The binder, a nanobody, covered a surface of a mycobacterial SnoaL-like domain-containing protein made up of a helix, neighboring strands and adjoining loops. This surface mixed nonpolar side chains with polar and charged ones. All structures and outcomes below came from a structural model and are plausible but untested predictions.

Target sequence: MNHLRVTDVLYELVFSCERTIEELVDAYFADDYEHRINGTVQTRGEFAAMARAARSNIVEGTATTLDEFWVGDCYAERHVLEVTRRDGSTGRTEVYIIGQYAADGRFARLNEAGVEVPSS

Starting binder sequence: QVQLQESGGGLVQAGGSLRLSCAASGSDVSKYITTWYRQAPGKQREWVATMDYDGTTDYASSVEGRFTLSRDNAKNTVYLQMNSLKPEDTAVYYCNLYESYINYWGQGTQVTVSS

In silico complex, binder last:
């Protein structure tokens, strides 16, 4: 069974720019989707706004999966996100996600935490 | 350290207007995604509006057309203009600045809309 992967969805949201954020959110995130980032809960609409902001500010980057685990409808993954922003600055972030799929296979919840890591 | 101070809350009759301010110090506000939230007693915190790095705005459907975000980079301040206020807009309004998995929060400003 093929499951949605955070890094694939992140690529479509931020790097590929072939579909609108609205189309992607509808395709991959449940209607009652809740996003939590470093302890702050975001609604589905807020998540979409934040994804749109990220897309507008990032000119290129990669998301490299380090760990992935599936147990029933639960999903956990760890990745390194490397980005170049519109102002030329770069960032490297190690991201930890634990989440849950909805019955239809879309993400129901994702809880993420991230920390900036040194470039090298 | 980034620090935020909200202001501009108060008591207003339905149909009235208020302008909330979120003044930042310690860093340029334009380096952050700015979000206004509100929370009524006993309710979950509700997203109101977001301004991204280039000033593009998004609004919750409950406030779209009535609320407007703007930014004054010289004053390092983001504003929430609230028009056509309704009793259901009564809440404590919070400003949040976000970048790279770090959130900075203000202490909140009370808005009360009487019928």
């Amino acid at each position: 069974m093929n499951h949605l992967r955070v890094t694939d969805v992140l690529y479509e949201l931020v790097f590929s720019c072939e579909r609108t954020i609205e189309e992607l959110v509808d395709a991959y995130f449940a209607d009652d989707y809740e996003h939590r980032i470093n302890g702050t809960v975001q609604t589905r609409g807020e998540f979409a706004a934040m994804a749109r902001a990220a897309r507008s500010n990032i000119v290129e980057g990669t998301a490299t999966t380090l760990d992935e685990f599936w147990v029933g409808d639960c999903y956990a993954e760890r990745h390194v996100l490397e980005v170049t922003r519109r102002d030329g600055s770069t960032g490297r972030t190690e991201v930890y996600i634990i989440g849950q799929y909805a019955a239809d296979g879309r993400f129901a919840r994702l809880n993420e935490a991230g920390v900036e890591v040194p470039s090298s | 350290q980034v620090q935020l101070q909200e202001s501009g809350g108060g008591l207003v009759q339905a149909g009235g207007s208020l302008r909330l301010s979120c003044a930042a110090s310690g860093s340029d506000v334009s380096k952050y995604i700015t979000t206004w939230y509100r929370q009524a007693p006993g309710k979950q915190r509700e997203w109101v509006a977001t301004m991204d790095y280039d000033g593009t705005t998004d609004y919750a459907s409950s406030v779209e057309g009535r609320f407007t975000l703007s930014r004054d980079n010289a004053k390092n301040t983001v504003y929430l203009q609230m028009n056509s206020l309704k009793p259901e807009d009564t809440a404590v309004y919070y400003c949040n600045l976000y970048e790279s998995y770090i959130n900075y929060w203000g202490q909140g400003t009370q808005v009360t809309v009487s019928s």

Residues were numbered sequentially along each chain, without an antibody numbering scheme. All mutations were in the binder, and each design was compared with the template, the best design up to that point.

## Design 1: D52I and E99T

In the starting binder, D52 of CDR2 lay against target A53, and E99 of CDR3 formed a salt bridge with target R85. Bearing the D52I and E99T substitutions, the binder was predicted to bind less strongly. It could not be placed reliably on the target. Losing the salt bridge may have contributed, but the two effects could not be separated.

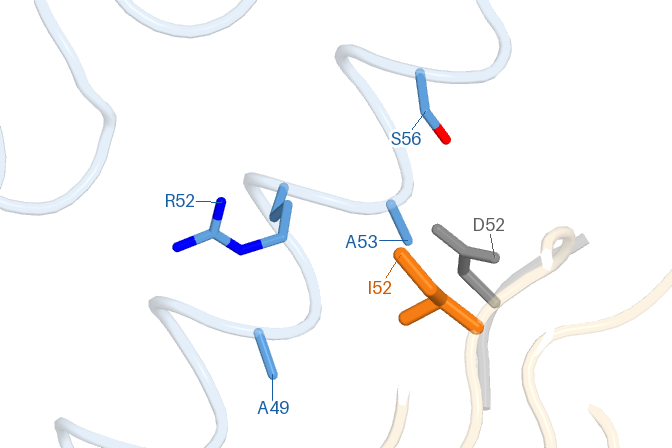
D52I near target A49, R52, A53 and S56, with the old side chain in gray, the new one in orange and target residues in blue. Only one of the repeated predictions is pictured each time, with dashes for its possible hydrogen bonds; the text goes by what most predictions agree on, which may be fewer bonds.

## Design 2: Y101L

Y101 of CDR3 contacted target I37, N38, T93, V95, E112, A113 and G114, hydrogen bonding to E112 and, through its backbone, to N38. Y101L was predicted to weaken binding, and the binder's position became uncertain. Leucine, although hydrophobic, probably could not replace the broad ring and its hydroxyl.

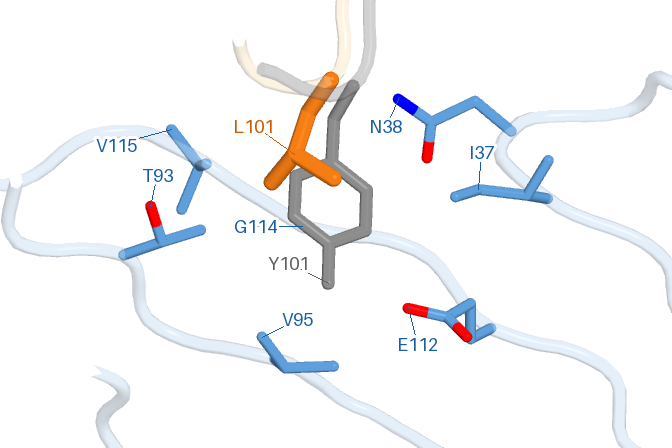
Y101L, overlaid on the earlier design's pose, with target I37, N38, T93, V95 and E112.

## Design 3: V29L and S100N

V29 of CDR1 made no lasting contact with the target, while S100 of CDR3 only grazed target R85 and E116. The binder with V29L and S100N was a stronger predicted hit and became the template. L29 also lacked steady contact, but N100 hydrogen bonded to target T93 and E116. An amide can both donate and accept hydrogen bonds, making S100N the likelier contributor, although neither mutation was tested alone.

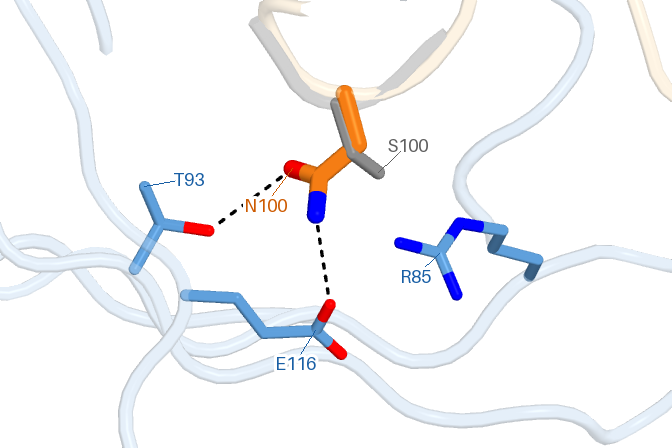
S100N with target R85, T93 and E116.

## Design 4: Y98R

Y98 of CDR3 rested on target I37 and M50. With the Y98R substitution, the binder was expected to bind less strongly, and no dependable binding geometry emerged. A charged guanidinium group was probably a poor replacement for an aromatic ring against these nonpolar side chains.

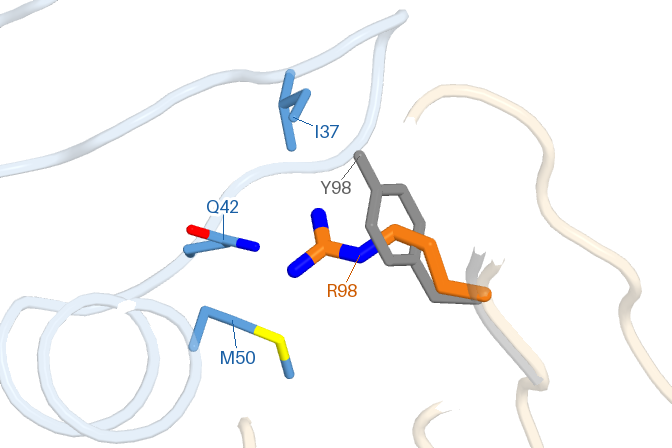
Y98R with target I37, Q42 and M50.

## Design 5: N100E

N100E replaced the CDR3 amide that hydrogen bonded to target T93 and E116. The mutation weakened predicted binding. E100 instead lay against target R85 and formed a salt bridge with it, while binder D54 lost its salt bridge to target R86 and binder Y101 lost contact with target A113. The new ion pair apparently did not offset these losses, and a carboxylate may also have been unfavorable near target E116.

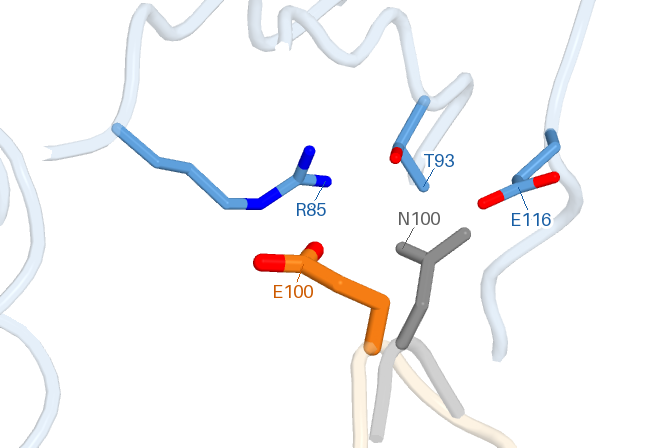
N100E with target R85, T93 and E116.

## Design 6: Y98R and Y101N

Both CDR3 tyrosines were replaced: Y98, which touched target I37 and M50, and Y101, which spanned the patch around target N38, V95 and E112. The binder with Y98R and Y101N was a far weaker hit than the template in the model, with no well-defined placement. Since Y98R alone had cost less, losing the Y101 ring probably added to the penalty.

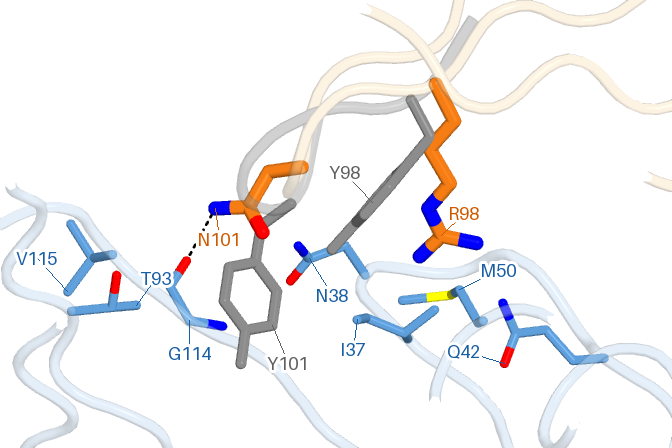
Y98R and Y101N with target I37, N38, Q42, M50 and T93.

## Design 7: Y101A

Y101A reduced to a methyl group the side chain that packed on target I37, V95 and their neighbors and hydrogen bonded to target E112. Carrying this substitution, the binder was predicted to bind much less strongly, and its orientation was unresolved. Together with the leucine result, this suggested that the site needed the size of tyrosine and perhaps its hydroxyl.

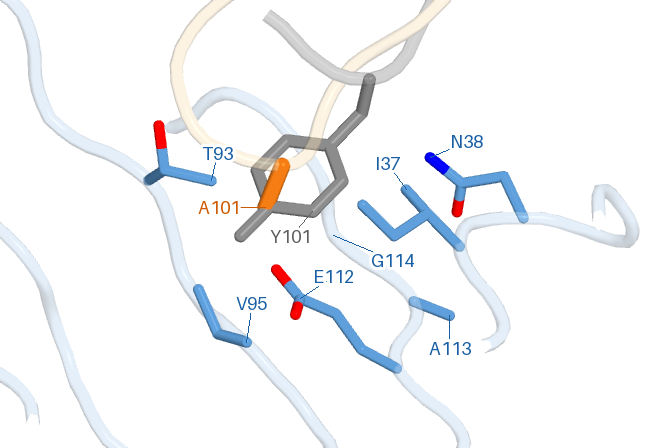
Y101A with target I37, N38, T93, V95 and E112.

## Design 8: N100T

N100T put a hydroxyl in place of the amide that bonded to target T93 and E116. It was computed to weaken binding, and the model settled on no clear complex. Threonine is polar, but its short, branched side chain may have been unable to reach both partners.

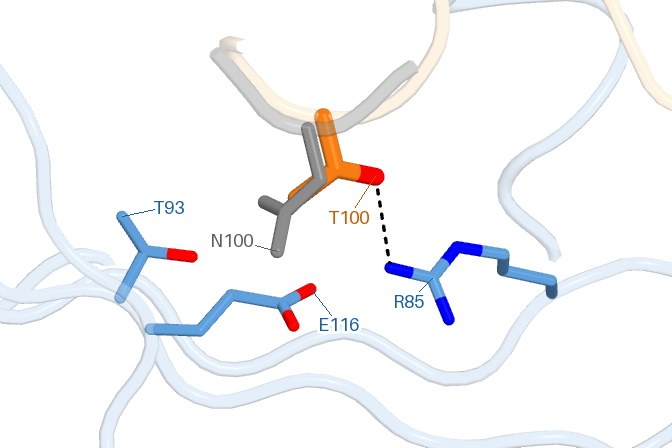
N100T with target R85, T93 and E116.

## Design 9: D52K

In the template, D52 of CDR2 touched target A53 and hydrogen bonded to target S56. The binder with D52K was a much weaker predicted hit and could not be positioned with confidence. Lysine was probably too long for this spot against the helix, and brought positive charge near target R52. Like the isoleucine tried earlier, it could not accept a hydrogen bond through its side chain.

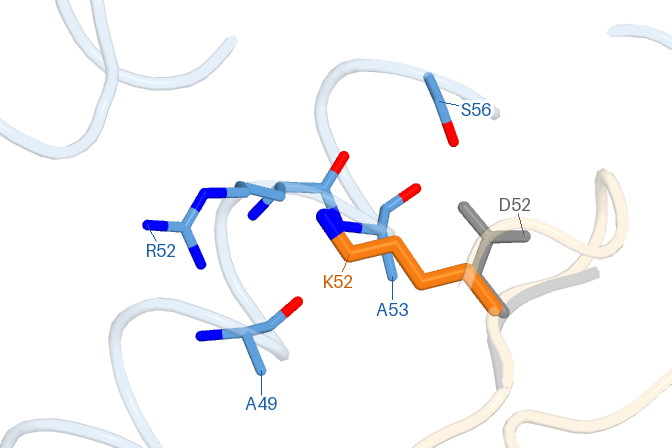
D52K, overlaid on the earlier design's pose, with target A49, R52, A53 and S56.

## Design 10: Y53V

Y53 of CDR2 leaned on N57 of the target helix. Bearing Y53V, the binder was expected to bind far less strongly, and no reliable arrangement was found. Valine may have been too small to cover the same surface, although the limited contact of Y53 did not fully explain so large a loss.

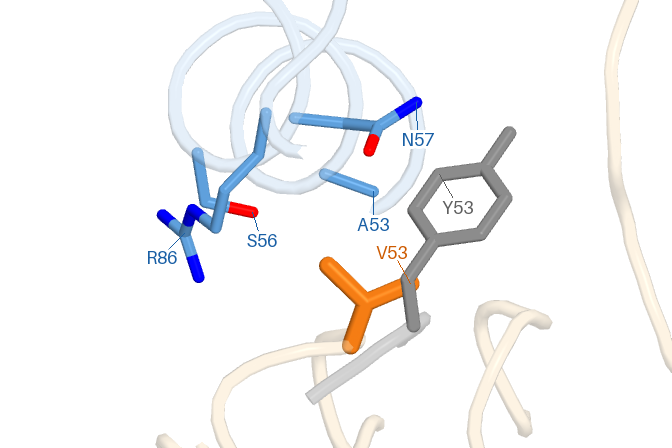
Y53V with target A53, S56, N57 and R86.

## Design 11: N100H

N100H exchanged the amide that linked CDR3 to target T93 and E116 for an imidazole ring. The mutation lowered predicted binding and left the binder's placement in doubt. Histidine can also donate and accept hydrogen bonds, so the failure of all three replacements to match asparagine suggested that exact size and geometry mattered here.

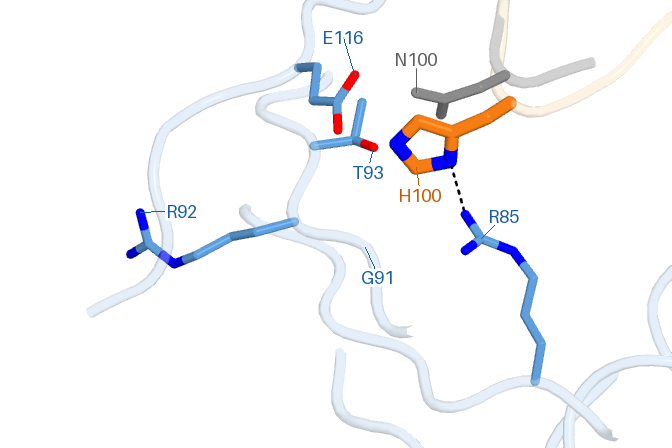
N100H with target R85, T93 and E116.

## Design 12: Y53K

Y53K replaced the CDR2 ring resting on target N57 with a long, charged chain. This binder was modelled as a far weaker hit than the template, without a trustworthy pose. Repulsion from target R85 and R86 was possible, but the similarly large loss with neutral valine pointed to the missing aromatic ring as the shared cause.

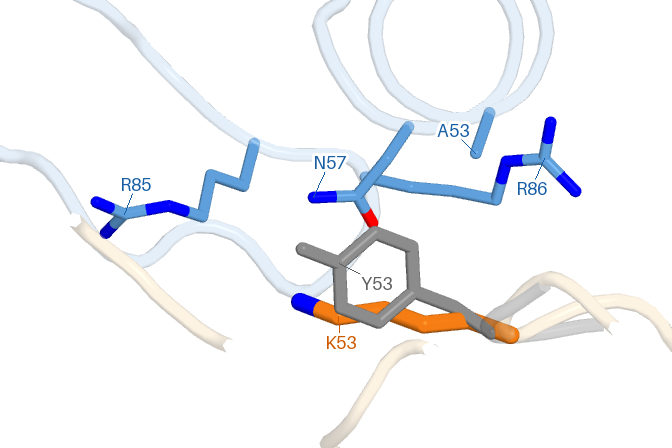
Y53K with target A53, N57, R85 and R86.

## Design 13: N103R

N103 of CDR3 made only marginal contact with target T40. With the N103R substitution, the binder was predicted to bind much more strongly, and it became the template. R103 packed against T40, probably helped by its greater length. Attraction to target E46 may also have contributed, but no salt bridge was seen, and the packing alone hardly explained the size of the gain.

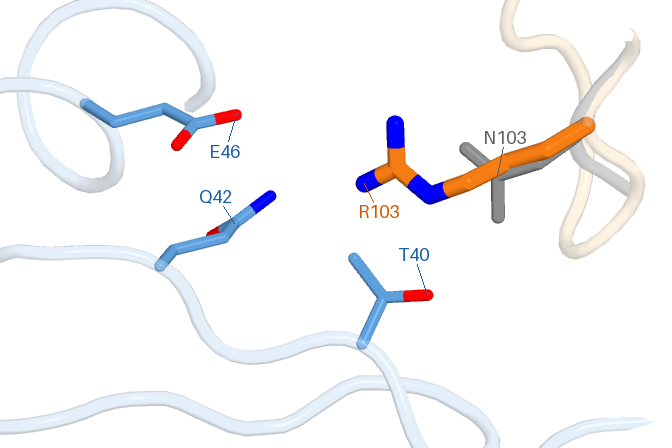
N103R with target T40, Q42 and E46.

## Design 14: T57V

T57 of CDR2 had no persistent contact with the target. T57V improved predicted binding and was carried into the template. V57 made no steady contact either, so the interface did not explain the result. Exchanging a hydroxyl for a methyl group may have favored the local conformation of the binder.

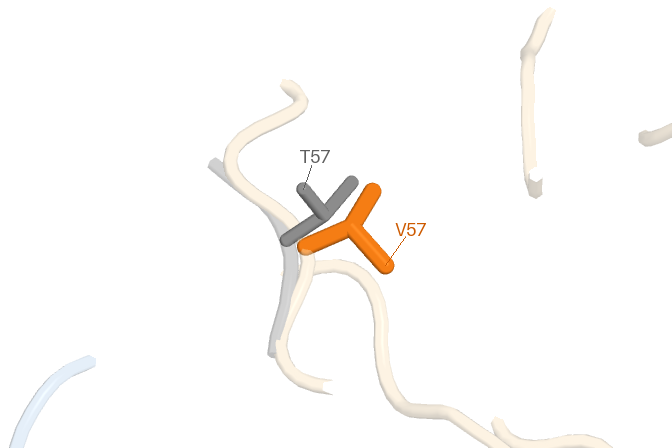
T57V, with no target residue close enough to be drawn.

## Design 15: R103Q

In the new template, R103 of CDR3 both packed on and hydrogen bonded to target T40. The binder with R103Q was a weaker predicted hit. Q103 kept the hydrogen bond but not the packing, while binder Y98 regained contact with target I37. The hydrogen bond alone therefore seemed insufficient, implicating the length or charge of arginine.

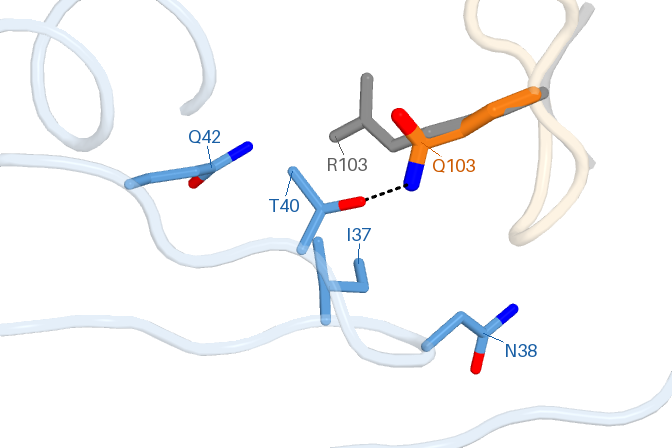
R103Q with target I37, N38, T40 and Q42.

## Design 16: D58G and Y98G

D58 of CDR2 touched target A49 and formed a salt bridge with target R52, while Y98 of CDR3 packed on target M50. Bearing D58G and Y98G, the binder was computed to bind far less strongly. Neither glycine held a steady contact. Binder T50 gained contact with target M50, but the binder lost its E99 salt bridge to target R85, its N100 hydrogen bond to target T93 and its Y101 backbone bond to target N38. This suggested a loosened CDR3, although the loss could not be assigned to either mutation.

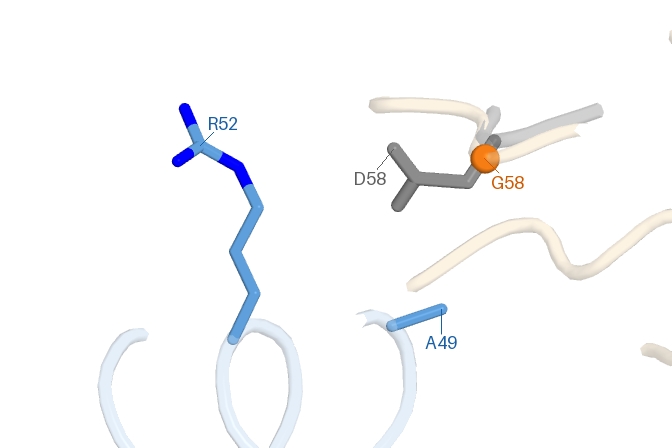
D58G with target A49 and R52.

## Design 17: R103S

R103S shortened the CDR3 side chain that packed on and bonded to target T40. It was predicted to weaken binding. S103 had no stable target contact, and renewed packing of binder Y98 on target I37 did not compensate. As with asparagine and glutamine, a shorter, neutral side chain appeared to suit this position less well.

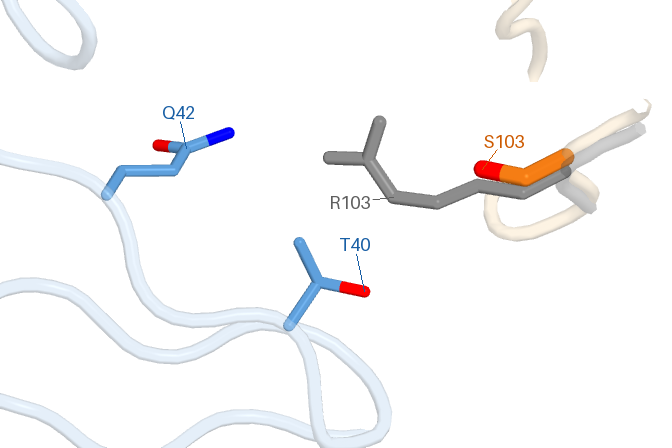
R103S with target T40 and Q42.

## Final design and interface requirements

Design 14 was the best overall. It carried V29L, S100N, N103R and T57V, had a confidently modelled interface, and was predicted to bind far more strongly than the starting binder.

Final binder sequence: QVQLQESGGGLVQAGGSLRLSCAASGSDLSKYITTWYRQAPGKQREWVATMDYDGTVDYASSVEGRFTLSRDNAKNTVYLQMNSLKPEDTAVYYCNLYENYIRYWGQGTQVTVSS

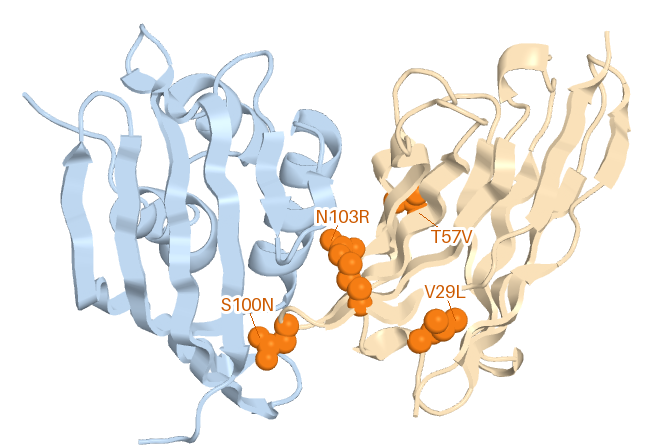
The final complex, with the target in pale blue, the binder in pale orange and side chains that differ from the start as orange spheres.

On the target strands, the predictions favored a binder with tyrosine at position 101, covering target I37 and V95 and hydrogen bonding to target E112. They favored asparagine at 100, linking target T93 and E116, and a long, positive arginine at 103 against target T40. Binder E99 paired with target R85, although it was never changed alone.

Along the target helix, the predictions favored aromatic rings at binder positions 98 and 53, against target M50 and N57, and a short, acidic side chain at 52 beside target A53 and S56. Binder D58 paired with target R52, while binder I33, Y37, W47 and T50 made further helix contacts whose individual importance was untested. Away from the contacts, valine was preferred to threonine at binder position 57.

The predictions disfavored shrinking the three tested tyrosines, placing positive charge at binder positions 52, 53 or 98, shortening R103, and trading the hydrogen bonds of N100 for a salt bridge.